# Fitting an antibody to the 13 kDa ribonucleoprotein-associated protein

A protein surface that mixes charged and nonpolar groups poses a double problem. A binder must cover the nonpolar patches closely, yet give each buried polar group a partner to replace the water it loses. Here that surface belongs to the eukaryotic 13 kDa ribonucleoprotein-associated protein, and the binder is an antibody Fv.

Target sequence: MSAQPNPKAFPLANAQLTNQILDLIQQAQHYKQLKKGANEATKTLNRGICEFIVMTADVEPIEIVLHLPLLCEDKNVPYVFLPSKTALGRACGVSRPVIAASVTTNEARELNAQIQAVKNEIEKLLI

Starting antibody: VH: DVQLKQSGSSLVQPSQSLSVTCTVSGFSQTFHGIHWVRQSPGKGLEWLGVINWLGKKFYNAAFISRLSITKDNSKSQVFFKMNSLQARDTAIYYCARMGLGALRPSNTDYWGQGTSVTVSS VL: DIQVTQTPSSLSASLGGKVTITCKTSQDIGRQLAWYQHKPGKGPRLLIHYTSRLQPGIPSRFSGSGSGRDYSFSISNLEPEDIATYYCLQYNNGVTFGGGTKLEIK

This is the structural model for those sequences.
């Protein structure tokens, strides 16, 4: 069954929310509020500077990112899965797939309202 | 062992408020959402709302104007309040930890015993 | 809000037989659909999550399938304890129960 999303990739963003998140990630990269990769995302969570975490549902094996949901829950940080690691890589400004990313805190940046709007949409999925 | 115990009044006069307390044990509600569901003779199961592990509240649109869900983590309690009850609100009200899509080791549902509420006409 | 249409509203079937219940959603829910059993005097019981994943202790004669907006649930080798009302529940965006299907065994 080649087209089914991975059931462990919960919650999964729909197309509208995916586009909103990818647009924000491009801006976060520009404003240096983005860390790419599962290891860098882990560091931002442990340092308390993470606003939210994205992962991708098409990573194989998916278990390489599954510590992130548990850490996010422990740190009270929202998280979401996007459908495509290739699309996330492009939004992150790299020519390779990206399986996880962290949007980080910055007190004086114009992204704060947009970050909060995305966080609110993600939080609706974390029931 | 995981338990959800419900307390609160079961007889309510029209236009008054229903309050139900769900006391949880065997897990931390800071890691799990607590849902409220009712079962009525005419409509079966209806989802009413949730307070999630981040403390955010989401309500069924049909109930949002008269429903309030809050919690006190230090007491392991979730509070459900619904205002302006009418006869159509006669139902059994449940709190639940629903294992929908969770990655935690225990993905099993846990339900309170239910609070049977009759709104006298 | 995502609408959920569950059919049929009631079923009558023989012991040892098979029944199938369907749920249709107003939009793609990414297989985030559960099936519940509800018996009088008891709380609802989760049988299946994520379309087809049986909960621990649920017999394999219960099954679920589907994708997109179309989902189904089946019970094979019907037993007397299967008399109940069955509900689907979507949890992709908000939470919505289907209208329920009352199963009787004749």

All structures and outcomes below are computed predictions, not experimental measurements. Antibody residues are labelled heavy or light and numbered sequentially along each chain. Each variant is made from, and compared with, the working design, meaning the best so far.

## Heavy Arg104→Pro

Heavy Arg104, in CDR-H3, forms a salt bridge with target Glu73. The proline variant is predicted to bind less avidly than the working design and is set aside. It has no reliable docked position. Proline removes the charge and restricts the backbone, and either may be costly in this background.

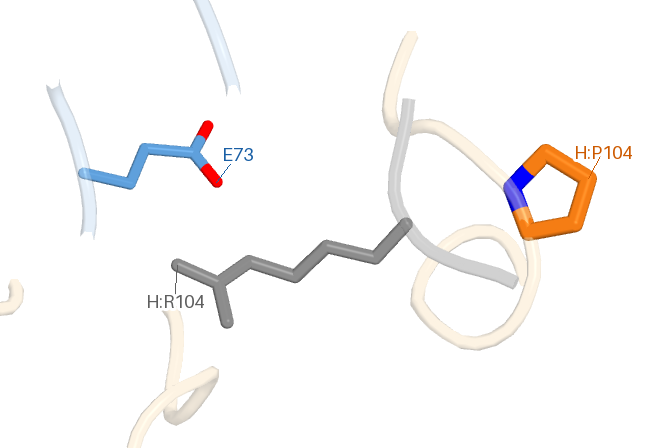
Heavy Arg104→Pro is overlaid on the earlier pose beside target Glu73, with the old side chain gray, the new one orange and target residues blue. Only one of the repeated predictions is pictured each time, with dashes for its possible hydrogen bonds; the text goes by what most predictions agree on, which may be fewer bonds.

## Light Tyr91→Ala

Light Tyr91, in CDR-L3, rests against target Phe10. The prediction for alanine is, in short, far worse, so tyrosine stays. The complex cannot be placed with confidence, probably because a methyl group cannot fill the space of an aromatic ring.

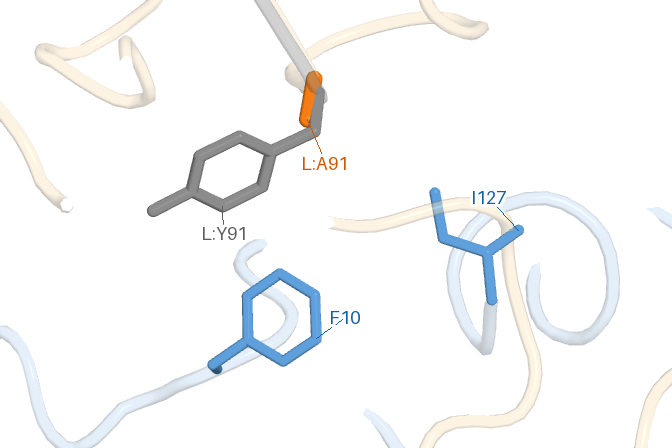
Light Tyr91→Ala is overlaid on the earlier pose with target Phe10 and Ile127.

## Heavy Phe31→Asn

Heavy Phe31, in CDR-H1, lies against target Glu73. Asparagine appears neutral for predicted binding and is not adopted. It only grazes target Glu73 and Asp74, which suggests that the ring contributes little beside these acids.

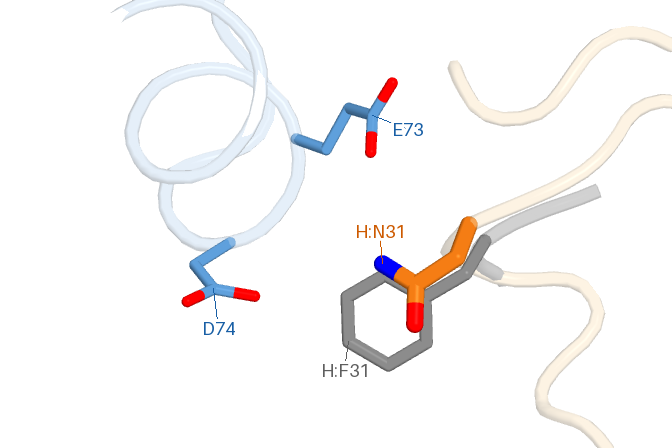
Heavy Phe31→Asn is shown with target Glu73 and Asp74.

## Light Tyr50→Phe

Light Tyr50, in CDR-L2, hydrogen-bonds to the target backbone at Pro5 and contacts Pro7. With phenylalanine in place, the target is predicted to be engaged about as well as before, and the working design stands. The ring meets both prolines, while heavy Leu103 gains contact with target Leu66. Nonpolar contact may offset the lost hydrogen bond.

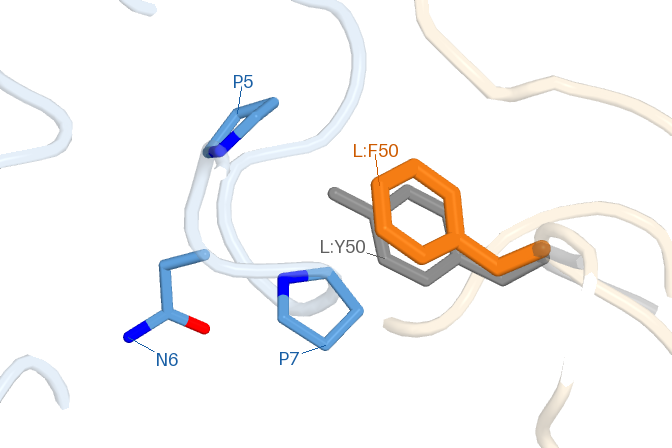
Light Tyr50→Phe is shown with target Pro5, Asn6 and Pro7.

## Heavy Phe31→Lys/Trp53→Leu/Arg104→Pro

Heavy Phe31 and Arg104 both meet target Glu73, while heavy Trp53, in CDR-H2, spans target Cys72, Glu73, Asn76, Tyr79 and Leu126. This variant is expected to bind more avidly and becomes the working design.

Heavy Lys31 forms a salt bridge with target Asp74, heavy Leu53 touches target Glu73 and Leu126, and heavy Pro104 makes no lasting contact. Lysine may replace the positive charge that the acidic patch loses with arginine, making proline tolerable here. No single mutation can be given the credit.

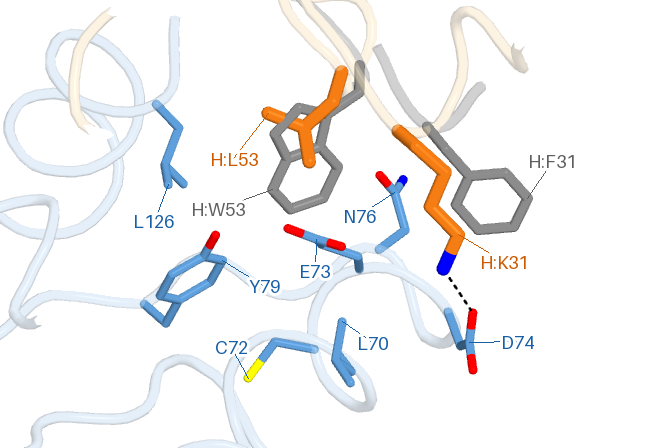
Heavy Phe31→Lys/Trp53→Leu is shown with target residues including Glu73, Asp74, Tyr79 and Leu126.

## Heavy Gly33→Leu

Heavy Gly33, in CDR-H1, just brushes Ile127, the target's last residue. The computed verdict on leucine is far worse, and glycine is retained. No dependable binding mode emerges. There may be no room for a side chain, or the loop may need glycine's backbone freedom.

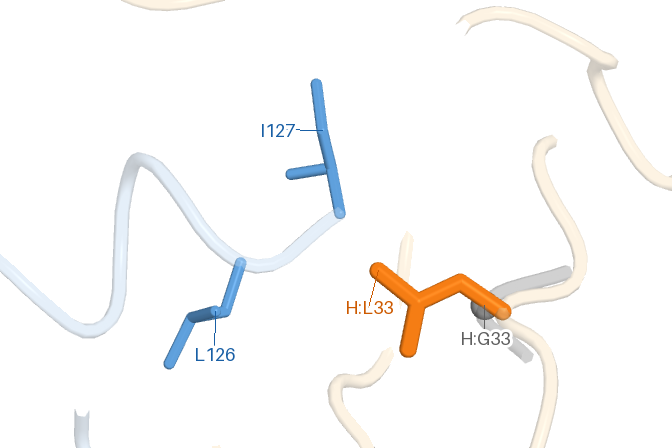
Heavy Gly33→Leu is overlaid on the earlier pose with target Leu126 and Ile127.

## Light Gly94→Leu

Light Gly94, in CDR-L3, has no consistent contact with the target. Leucine seems to help predicted binding greatly and is carried forward.

It lies against target Lys124, whose long hydrocarbon stem plausibly suits a nonpolar neighbour. Elsewhere, heavy Lys31 gains a salt bridge with target Glu73, and heavy Asn52 trades a hydrogen bond to the target's Leu126 backbone for contact with Ile127. Light Arg31 lets go of target Gln4. The benefit may therefore include a wider resettling of the interface.

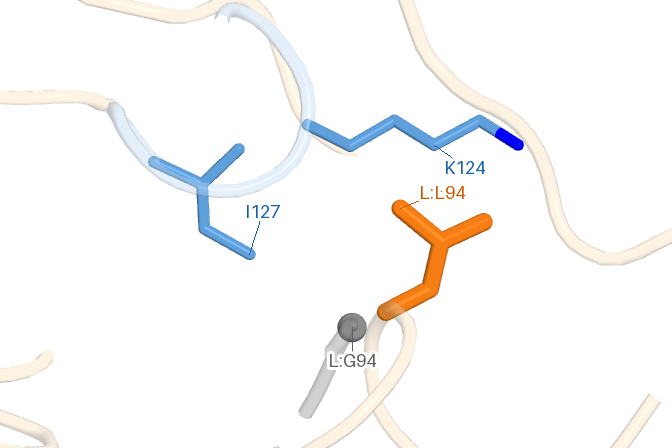
Light Gly94→Leu is shown with target Lys124 and Ile127.

## Heavy Asn52→Tyr

Heavy Asn52, in CDR-H2, hydrogen-bonds to the target backbone at Glu123 and touches Leu126 and Ile127. With tyrosine in place, modelled engagement is far worse, so asparagine stays. The variant's placement is uncertain. A bulky ring probably cannot reproduce the short amide's hydrogen bond in the same space.

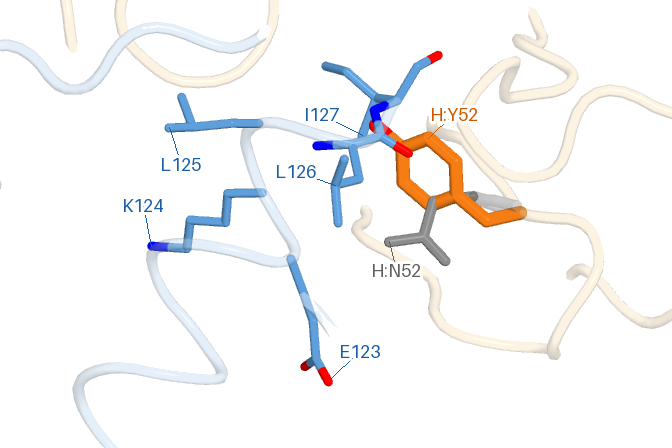
Heavy Asn52→Tyr is overlaid on the earlier pose with target Glu123 through Ile127.

## Heavy Lys31→Ala/heavy His35→Trp/light Asn93→Tyr

Heavy Lys31 pairs with target Glu73 and Asp74. Heavy His35, in CDR-H1, touches target Ile127 and hydrogen-bonds to its backbone, while light Asn93, in CDR-L3, grazes target Lys124. The variant is predicted to bind far less avidly and is discarded. Its contacts cannot be assigned reliably. Lost charge pairing and crowding by the new rings are both plausible causes, but they cannot be separated.

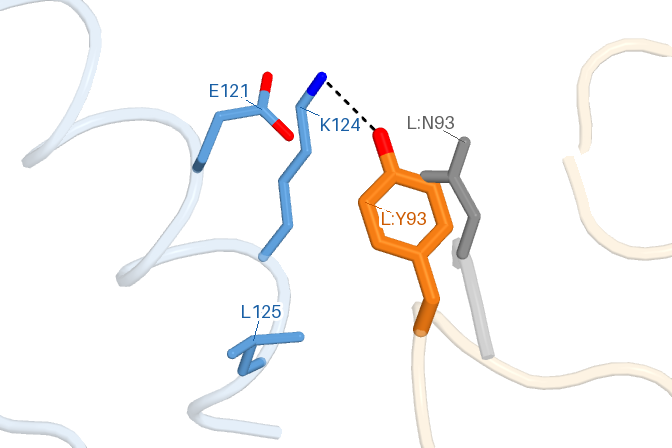
Light Asn93→Tyr is shown with target Glu121, Lys124 and Leu125.

## Heavy Leu103→Gly

Heavy Leu103, in CDR-H3, now leans on target Pro7 and Lys8. In a word, the prediction for glycine is better, and it joins the working design. Its backbone hydrogen-bonds to that of target Pro7. Removing the side chain probably lets the main chains approach each other.

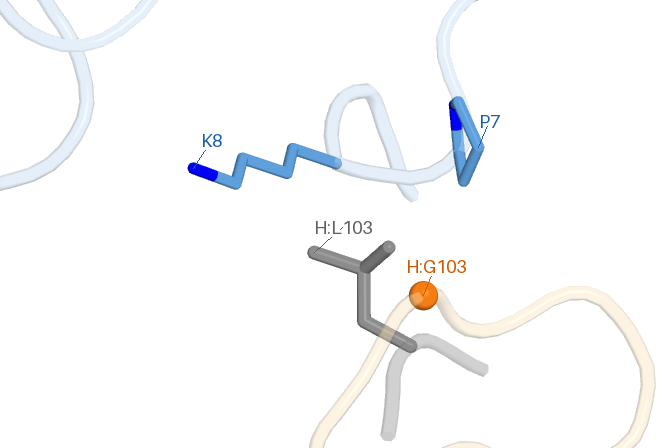
Heavy Leu103→Gly is shown with target Pro7 and Lys8.

## Light Arg53→His

Light Arg53, in CDR-L2, hydrogen-bonds to target Gln4 and the Pro5 backbone. Histidine appears to hurt predicted binding and is not kept. It only skims target Gln4 and Pro7, and is probably too short to make arginine's bonds.

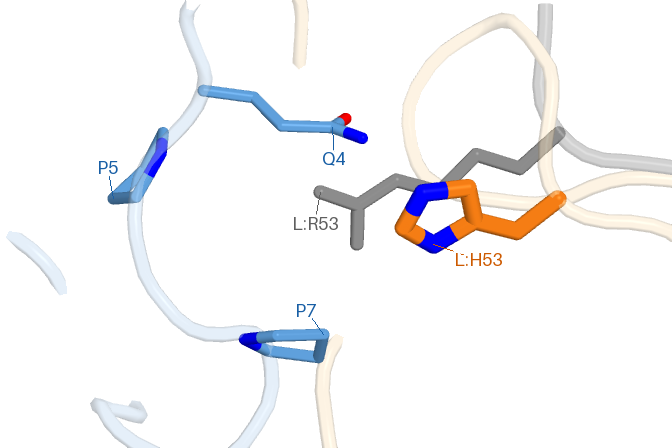
Light Arg53→His is shown with target Gln4, Pro5 and Pro7.

## Heavy Lys31→Arg/heavy Leu54→Phe/light Leu94→Gly

Heavy Lys31 bridges target Glu73 and Asp74, and light Leu94 meets target Lys124. Heavy Leu54, in CDR-H2, covers target Asn76, Val77, Pro78 and Leu126. With these mutations, the target is predicted to be engaged less well, and the working design is unchanged.

Heavy Arg31 pairs only with target Glu73, heavy Phe54 keeps leucine's partners, and light Gly94 loses contact, although heavy Lys56 gains a salt bridge with target Glu123. Given leucine's earlier effect alone, the return to glycine probably contributes to the decline.

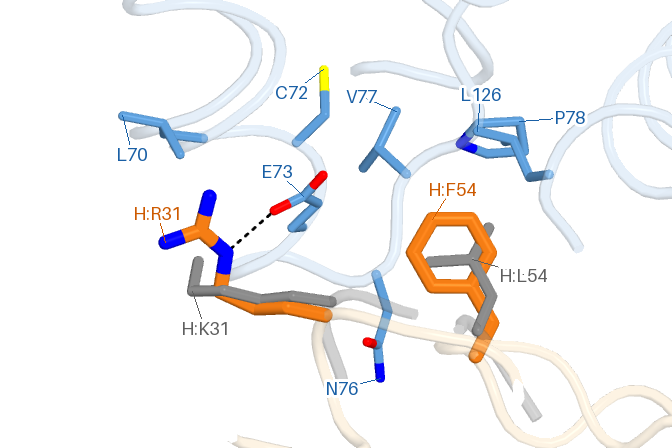
Heavy Lys31→Arg/Leu54→Phe is shown with target residues including Glu73, Asn76, Pro78 and Leu126.

## Light Gly30→Asp

Light Gly30, in CDR-L1, makes no persistent target contact. The aspartate variant is expected to bind more avidly and becomes the working design. Aspartate scarcely reaches target Asn14, while heavy Lys31 loses its bridge to target Asp74 and heavy Leu53 leaves target Glu73. These contacts do not explain the gain.

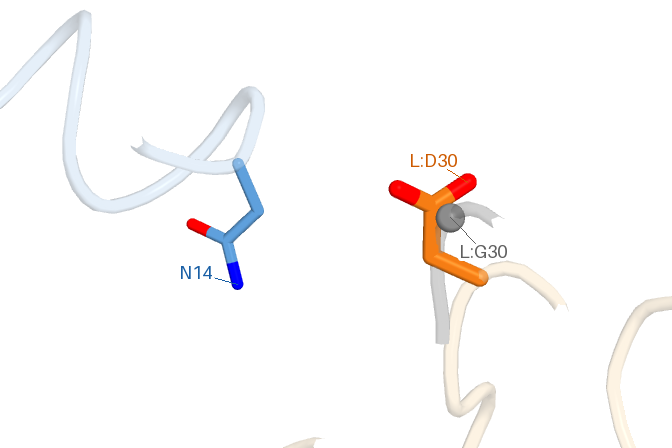
Light Gly30→Asp is shown with target Asn14.

## Heavy Leu54→Thr/Phe58→Ser/Leu100→Met

In CDR-H2, heavy Leu54 covers target Asn76, Pro78 and Leu126, and heavy Phe58 lies across target Glu123 and Lys124. Heavy Leu100, in CDR-H3, brushes target Phe10. The computed verdict is far worse, and none of the mutations is kept. No convincing complex emerges. The smaller, polar side chains may strip away nonpolar contact, though individual effects are unresolved.

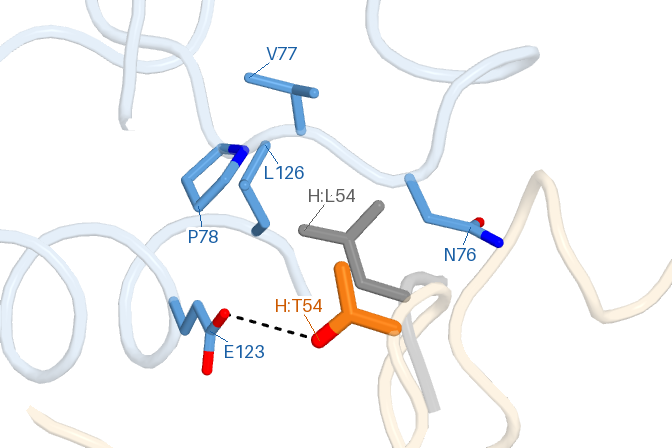
Heavy Leu54→Thr is shown with target Asn76, Val77, Pro78, Glu123 and Leu126.

## Heavy Phe58→Arg

This mutation replaces only the ring that rests on target Glu123 and Lys124. Arginine seems to hurt predicted binding severely, so phenylalanine remains. The variant cannot be positioned reliably. Although a glutamate is nearby, the site probably prefers a ring against the hydrocarbon parts of these side chains, and target Lys124 may repel the added charge.

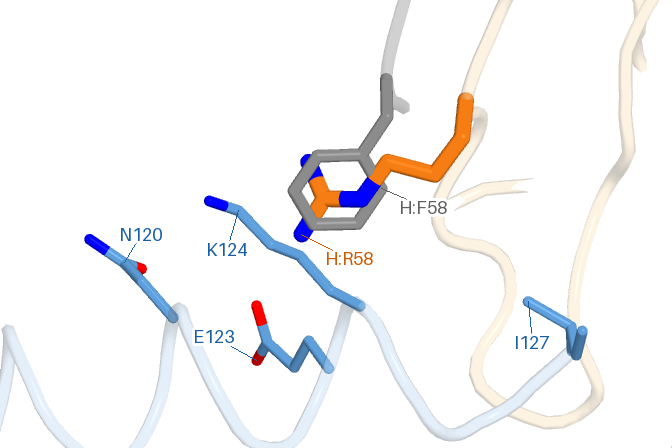
Heavy Phe58→Arg is shown with target Asn120, Glu123, Lys124 and Ile127.

## Heavy Phe31→Lys/Trp53→Leu/Leu103→Gly/Arg104→Pro with light Gly30→Asp/Gly94→Leu

The best design overall carries these six mutations. It is predicted to bind far better than the starting antibody, and its interface is modelled with confidence.

Final sequence: VH: DVQLKQSGSSLVQPSQSLSVTCTVSGFSQTKHGIHWVRQSPGKGLEWLGVINLLGKKFYNAAFISRLSITKDNSKSQVFFKMNSLQARDTAIYYCARMGLGAGPPSNTDYWGQGTSVTVSS VL: DIQVTQTPSSLSASLGGKVTITCKTSQDIDRQLAWYQHKPGKGPRLLIHYTSRLQPGIPSRFSGSGSGRDYSFSISNLEPEDIATYYCLQYNNLVTFGGGTKLEIK

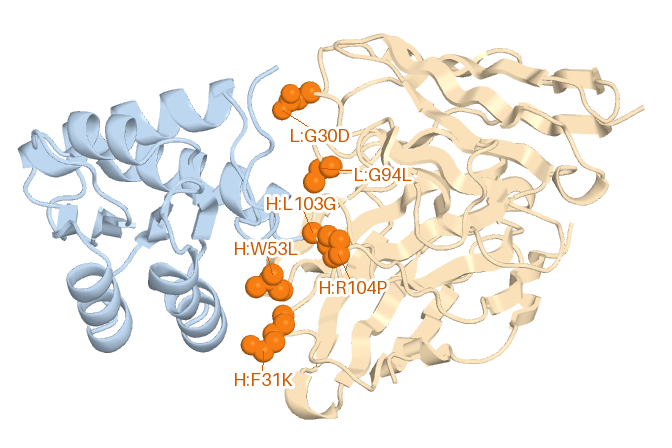
The final complex shows the target in pale blue and the antibody in pale orange, with side chains that differ from the start as orange spheres.

## What this target wants from a binder

The predictions favour a close fit around the target's C-terminal residues. Compact polar side chains, heavy His35 and Asn52, hydrogen-bond to the backbone there. Nonpolar ones surround them: heavy Val50 against target Ile127, heavy Leu53 and Leu54 against target Leu126, and heavy Phe58 and light Leu94 against target Lys124.

They also favour a positive charge near target Glu73, supplied by heavy Lys31, along with glycine at heavy 103 and, for unclear reasons, aspartate at light 30. Heavy Ala102 contacts target Phe10. Light Tyr91 and Arg53 appear worth preserving, although neither is among the final interface's main contacts.

The predictions disfavour bulk at heavy 33 and 52, arginine in place of the ring at heavy 58, truncation of light 91, and removal of the charge facing target Glu73 without a replacement.